# Side-chain substitutions in a minibinder for a Bacteroidota endonuclease

The target is an endonuclease from Bacteroidota.

Target sequence: MFTVYVLYSIHFDKIYIGYSSDLADRFKSHNELATKGWTIKFRPWSILHTEDFVSKSEAMKRELQLKSAAGRRFIRELVTKNQLRDNSSA

Starting binder sequence: SNEEIEKFVIESQNELFDALVEIFMESPYADSIDQDETMHAIIDHFDSTIEAMIEAGASQEEIDAEIKKFKAEHLAFLREKLEEARKKQ

Backbone model:
Amino acid sequence: MFTVYVLYSIHFDKIYIGYSSDLADRFKSHNELATKGWTIKFRPWSILHTEDFVSKSEAMKRELQLKSAAGRRFIRELVTKNQLRDNSSA
Amino acid sequence: SNEEIEKFVIESQNELFDALVEIFMESPYADSIDQDETMHAIIDHFDSTIEAMIEAGASQEEIDAEIKKFKAEHLAFLREKLEEARKKQ
């Protein structure tokens, strides 16, 4: 099983898109354990969105879709909705 | 309408993505190329080309023709990159 995930860094307004067979491990790497890579510059990250797939090929396709212009629009709508909820629940 | 054109573009891009994924899953040398960089370049080129055509008032027929050309060129380009990687292995 593969999870396509979207991470959001609220402090830097950054989005990261990837997929993994072990999201929990990969998220901990991005947010805590890794010492190199682009994502460490913009910690902390939260998980904005996930989608589960049986096959790697399905996950790869979805990652491509999310990286496209249409996918970026979808993600920005999610960011807006989450910011409104996060502000109201603070 | 713009809604029909956007739906057509998204569906066409999904077909391109199906083809790209199939090529990567078939090739044992896919890991020998920078997949993220290659895919990013293909996606950006698609999006920028189609966005420019929409801004210029291109018809759906004109956009369809360009997408077909784009698919043929970029699938061929990817297969060539994978074949070059195979020869270097």

All structures and binding effects here are computed estimates that only experiments could confirm.

## 1. Q13L+L20I

Q13L+L20I comes out behind the starting design in the prediction. In binder helix 1, Gln13 only grazes Ser68 in a target loop, and Leu20 has no consistent target contact. The variant cannot be placed reliably on the target, which these sparse contacts do not explain. The starting sequence remains the working design.

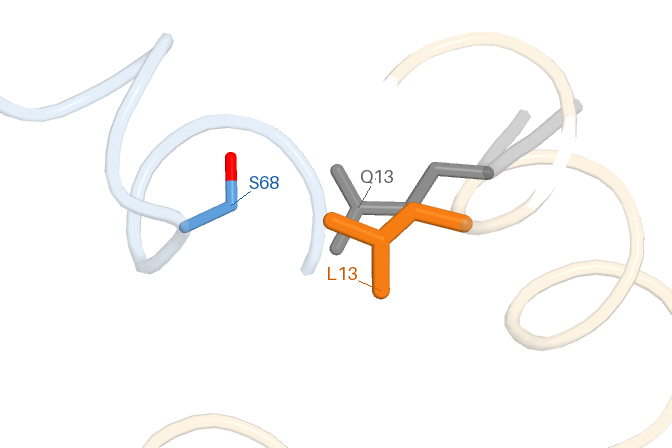
Q13L near target Ser68, with the old side chain in gray, the new one in orange and the target in blue. The close-ups each come from a single predicted structure, whose polar contacts are dashed; only those that persist from model to model count as bonds in the text.

## 2. F17H+F24A

With F17H+F24A, predicted binding is much weaker. In helix 1 of the working design, Phe17 rests against target Leu64 and Gln65, and Phe24 against target Met60. Histidine is smaller and more polar than phenylalanine, and alanine keeps only a methyl group. The variant's binding geometry is uncertain, but lost nonpolar surface at either position is a plausible cause.

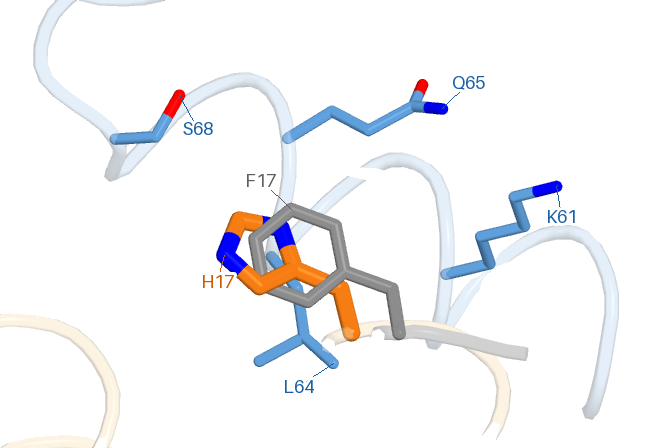
F17H overlaid on the working design's pose, with target Lys61, Leu64, Gln65 and Ser68.

## 3. F17H+M39K

F17H+M39K is expected to reduce affinity sharply. Binder Phe17 and Met39 converge on target Leu64 from helices 1 and 2, respectively. The substitutions would bring a polar ring and a positive charge toward a side chain that can neither form hydrogen bonds nor balance a charge. This mismatch may be why no dependable bound arrangement emerges.

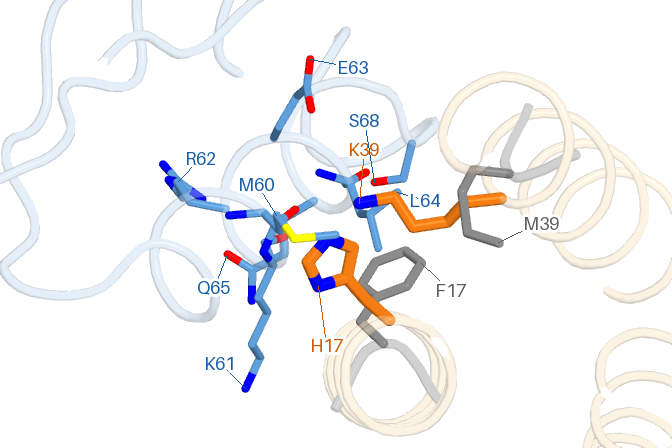
F17H+M39K superimposed on the working design's pose, with target Met60 through Gln65 and Ser68.

## 4. D18E+D47L

The predicted effect of D18E+D47L is strongly negative. Binder Asp18, in helix 1, lies against target Lys61 and forms a salt bridge with it. Binder Asp47, in helix 2, touches target Ala69 and hydrogen-bonds to its backbone. Glutamate preserves the charge on a longer side chain, whereas leucine's side chain cannot hydrogen-bond. D47L is the more drastic change, but the variant's placement is unresolved and either substitution could be responsible.

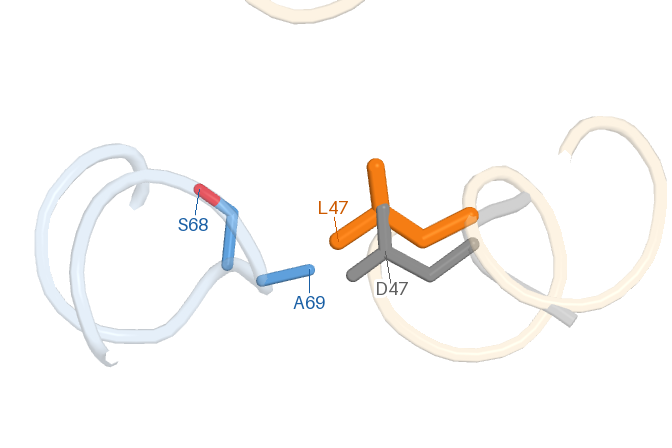
D47L laid onto the working design's pose, beside target Ser68 and Ala69.

## 5. D18Q+D47L

D18Q+D47L falls far behind in the prediction. Glutamine can hydrogen-bond but lacks the charge that pairs binder Asp18 with target Lys61, and leucine again removes the polar group facing target Ala69. No trustworthy complex results. The setback occurs whether or not position 18 stays acidic, which casts suspicion on the shared D47L without isolating it.

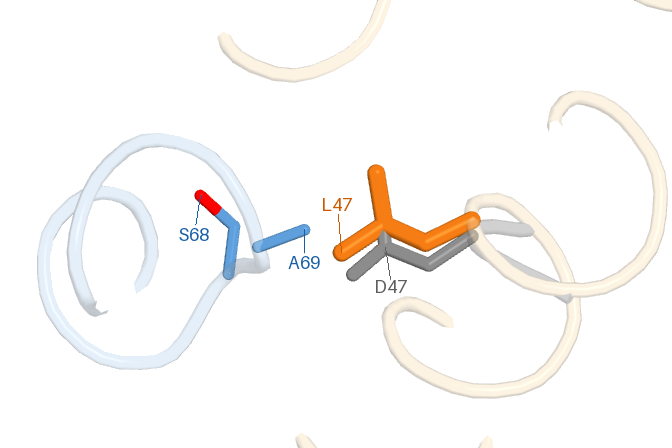
D47L from this variant, overlaid on the working design's pose near target Ser68 and Ala69.

## 6. F17Q+D18K

F17Q+D18K is expected to hurt binding severely. Glutamine replaces the binder ring that covers target Leu64 and Gln65 with a flexible amide. Next to it, lysine reverses the charge facing target Lys61, so an attraction could become a repulsion. The new contacts cannot be assigned, but helix 1 probably loses both packing and charge complementarity.

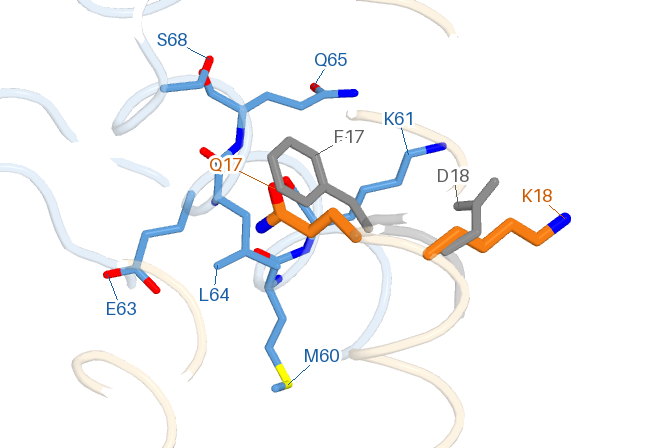
F17Q+D18K mapped onto the working design's pose, with target residues including Lys61, Leu64 and Gln65.

## 7. N14Y+D47Q

Predicted binding is far weaker for N14Y+D47Q. Binder Asn14, in helix 1, hydrogen-bonds to target Gln65, as binder Asp47 does to the backbone of target Ala69. Tyrosine and glutamine can also form hydrogen bonds, yet the variant finds no well-defined position on the target. Such bonds depend on distance and angle, so the longer side chains may simply overshoot their partners.

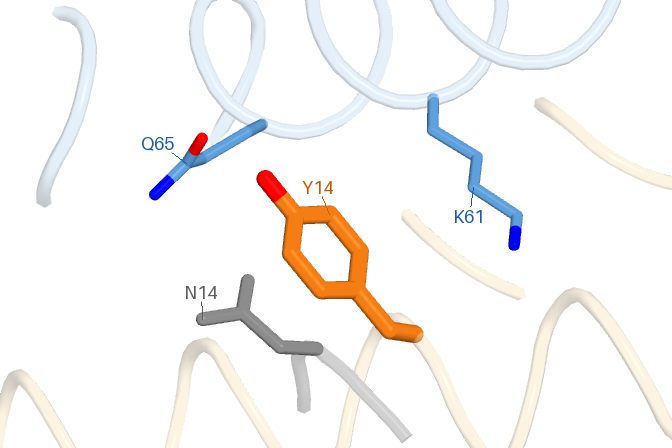
N14Y with target Lys61 and Gln65.

## 8. M25I+D47L

M25I+D47L has a large negative predicted effect. Binder Met25, in helix 1, leans on target Ser57, and the stiffer, branched isoleucine may fit there less well, although the variant's model is too uncertain to tell. D47L has now fared poorly with three different partners, suggesting that the hydrogen bond to target Ala69 matters.

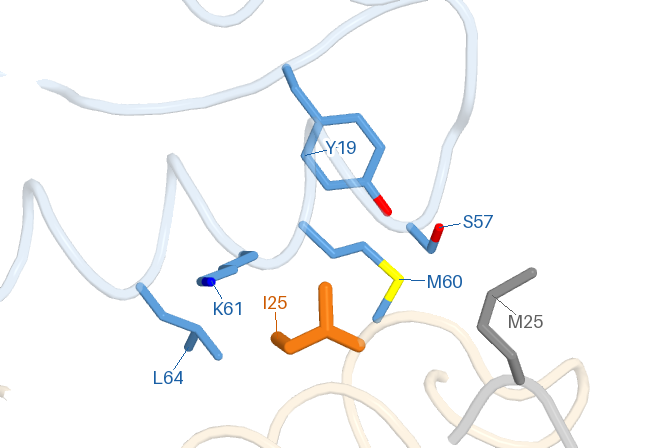
M25I overlaid on the working design's pose, with target Tyr19, Ser57, Met60, Lys61 and Leu64.

## 9. F17M+D36Y

F17M+D36Y is expected to lower affinity greatly. Binder Asp36, in helix 2, sits near the similarly charged target Glu63, so a neutral tyrosine could ease repulsion, though it adds bulk. Methionine keeps binder position 17 nonpolar but lacks the flat ring that meets target Leu64 and Gln65. The variant has no convincing fit, and hydrophobicity alone may not be enough at position 17.

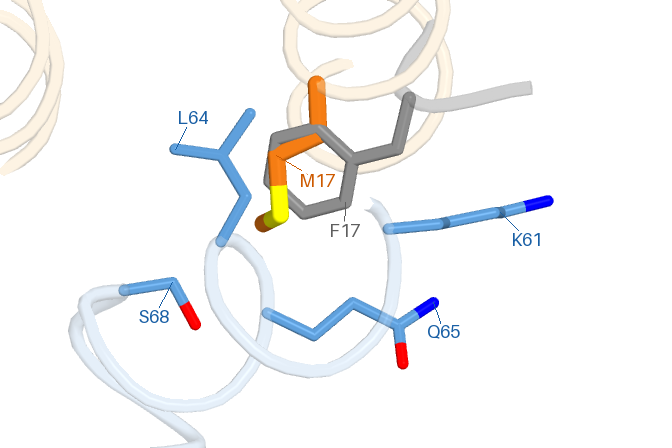
F17M beside target Lys61, Leu64, Gln65 and Ser68.

## 10. F17V+D36K

In the prediction, F17V+D36K trails by a wide margin. Lysine at binder position 36 could in principle pair with target Glu63, but there is no reliable bound model to show this. Valine is probably too short to reach across target Leu64 and Gln65 as Phe17 does. Either change may contribute, and the starting sequence is still the working design.

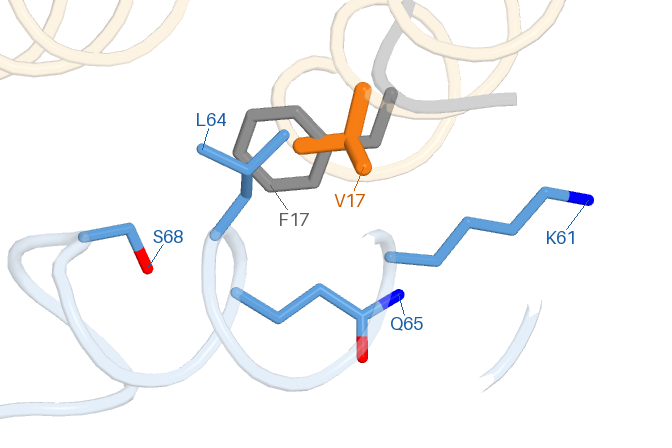
F17V with target Lys61, Leu64, Gln65 and Ser68.

## 11. H40D+E55K

With H40D+E55K, predicted binding is much stronger. In binder helix 2, His40 only brushes target Arg72, whereas Asp40 settles against target Lys67 and forms a salt bridge with it. Position 55, in the same helix, has no persistent target contact as either glutamate or lysine. Elsewhere, binder Glu6 gains a salt bridge to target Arg73.

An acid suits this basic part of the target, making H40D the likelier contributor, although its effect is not separated from that of E55K. Both substitutions enter the working design.

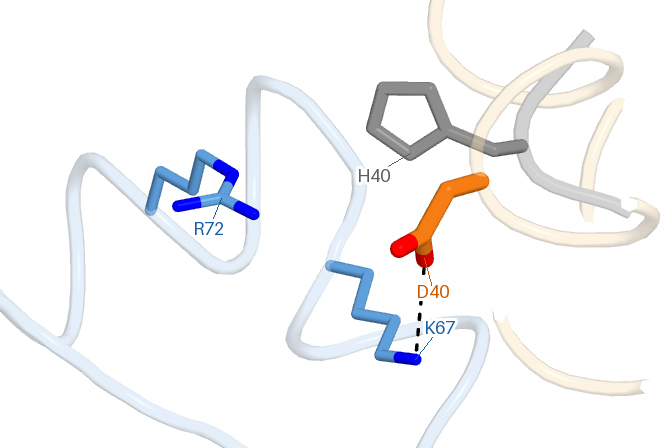
H40D with target Lys67 and Arg72.

## 12. F17D+M39H

F17D+M39H comes out far behind the new working design in the prediction. Binder Phe17 now contacts target Ser68 as well as Leu64 and Gln65, while binder Met39 still meets Leu64. Aspartate and histidine leave the binding mode undefined. Burying charged or polar groups against a leucine strips them of water without offering a partner, a likely penalty here.

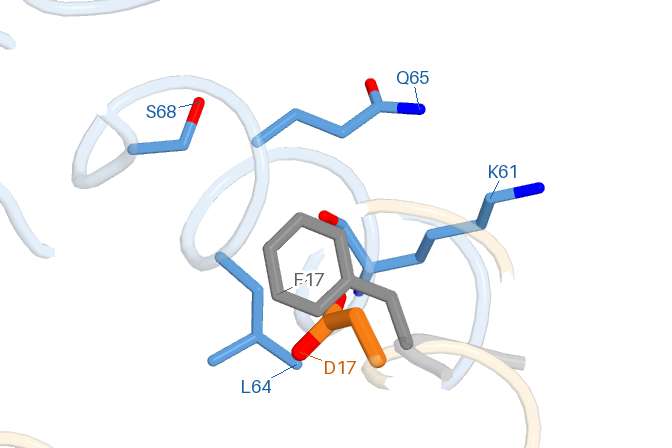
F17D superimposed on the working design's pose, with target Lys61, Leu64, Gln65 and Ser68.

## 13. E6G+M39I

E6G+M39I is expected to reduce affinity substantially. Glycine removes the binder acid that pairs with target Arg73 and may also loosen helix 1. Isoleucine keeps binder position 39 nonpolar, but it branches close to the backbone and may not reach target Leu64 as methionine does. With the variant's placement in doubt, these explanations cannot be distinguished.

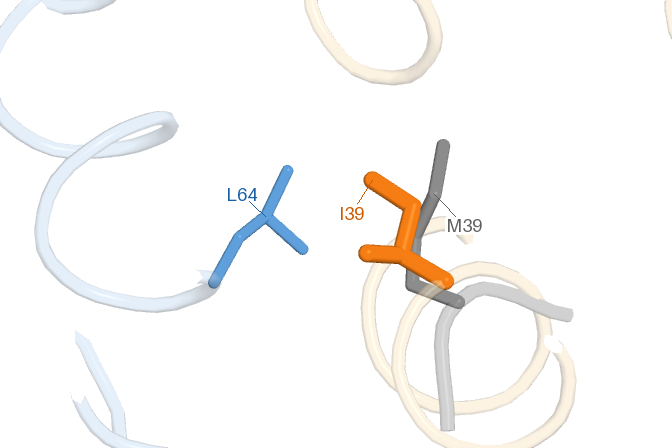
M39I laid onto the working design's pose, next to target Leu64.

## 14. N14W+F17M

For N14W+F17M, the predicted effect is strongly negative. Binder Asn14 and Phe17 lie about a helical turn apart and both engage target Gln65, one by hydrogen bonding and the other by packing. Tryptophan may crowd the first site while methionine underfills the second, though the model gives no firm picture of either.

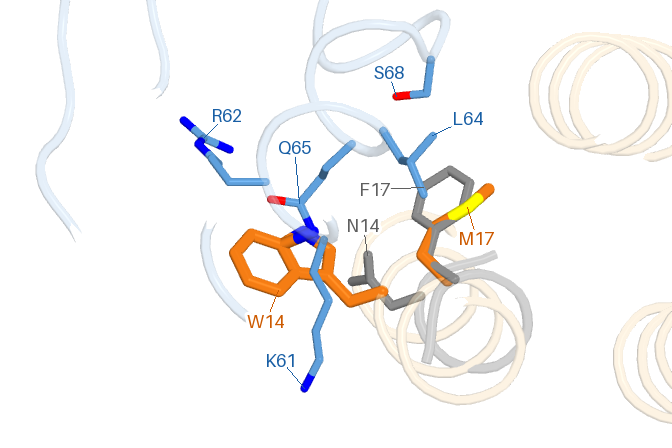
N14W+F17M with target Lys61, Arg62, Leu64, Gln65 and Ser68.

## 15. E66M+K88A

E66M+K88A is expected to enhance affinity. Both positions lie in binder helix 3, and neither makes lasting contact with the target before or after substitution, so the contacts do not explain the gain. Methionine and alanine are both comfortable in helices, and an indirect effect on the binder's fold is possible. The pair is carried forward.

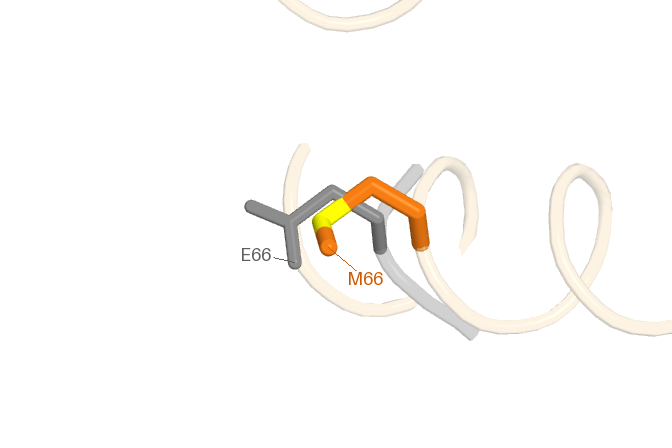
E66M, with no target residue close enough to be drawn.

## 16. D18Q+I43E

Predicted binding becomes much weaker with D18Q+I43E. Binder Ile43, in helix 2, nestles against target Leu64, Lys67 and Ser68. Glutamate might pair with the lysine, but it would also put a charge beside the leucine, while D18Q gives up the salt bridge to target Lys61. Either could account for the lack of a credible complex, and the working design is unchanged.

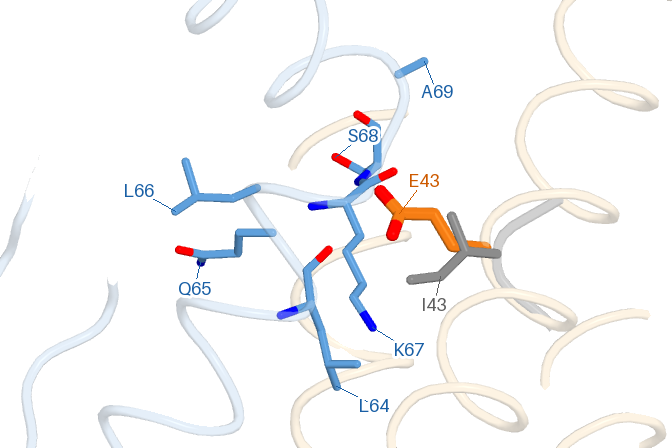
I43E overlaid on the working design's pose, with target Leu64 through Ala69.

## 17. F24L+F70L

F24L+F70L comes out ahead in the prediction. Binder Leu24 preserves the contact that Phe24 makes with target Met60, so this site does not appear to need an aromatic ring. Position 70, in binder helix 3, has no consistent target contact with either side chain. The gain could reflect a better fit at Met60 or within the binder, but the contacts do not settle this. Both substitutions are kept.

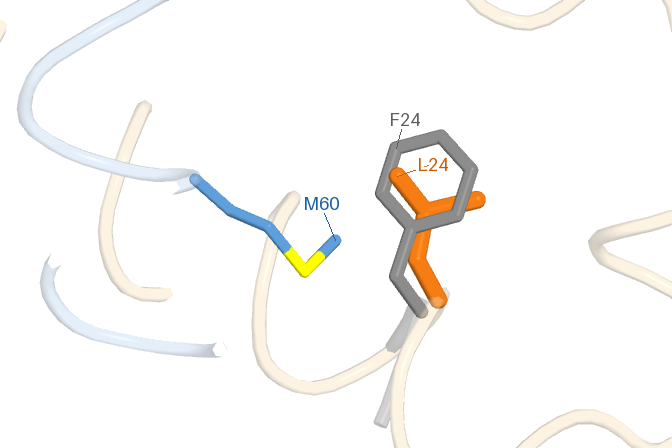
F24L beside target Met60.

## The final design and what the target favors

The best design of the series carries F24L+H40D+E55K+E66M+F70L+K88A. Its predicted binding is far stronger than that of the starting design, and its interface is modelled with confidence.

Final binder sequence: SNEEIEKFVIESQNELFDALVEILMESPYADSIDQDETMDAIIDHFDSTIEAMIKAGASQEEIDAMIKKLKAEHLAFLREKLEEARKAQ

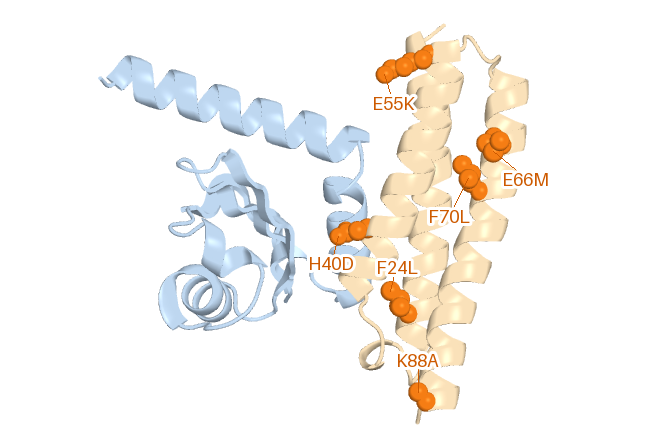
The final complex, with the target in pale blue, the binder in pale orange and the side chains that differ from the start as orange spheres.

The predictions favor a binder that lays nonpolar side chains from two helices over target Met60 and Leu64. Binder Phe17, Met39 and Ile43 surround Leu64, while binder Val21, Leu24 and Met25 cover Met60. Binder Ile10 adds a contact with target Ala70. Phenylalanine appears preferred at position 17, whereas leucine suffices at 24.

Around this patch, the predictions favor acids opposite the target's basic residues: binder Asp18 with Lys61, Asp40 with Lys67 and Glu6 with Arg73. Binder Asp36 also pairs with target Lys67 in the final model, so its closeness to target Glu63 is not reason enough to replace it. Short polar side chains suit the hydrogen-bonding sites, with binder Asn14 meeting target Gln65 and binder Asp47 meeting the backbone of target Ala69.

The predictions disfavor variants that bring polar or charged groups against target Leu64, give up established salt bridges, or put larger side chains at binder positions 14 and 47. Because every substitution is made as part of a pair, these preferences remain inferences, best supported where a pattern recurs, as it does for keeping binder Phe17 and Asp47.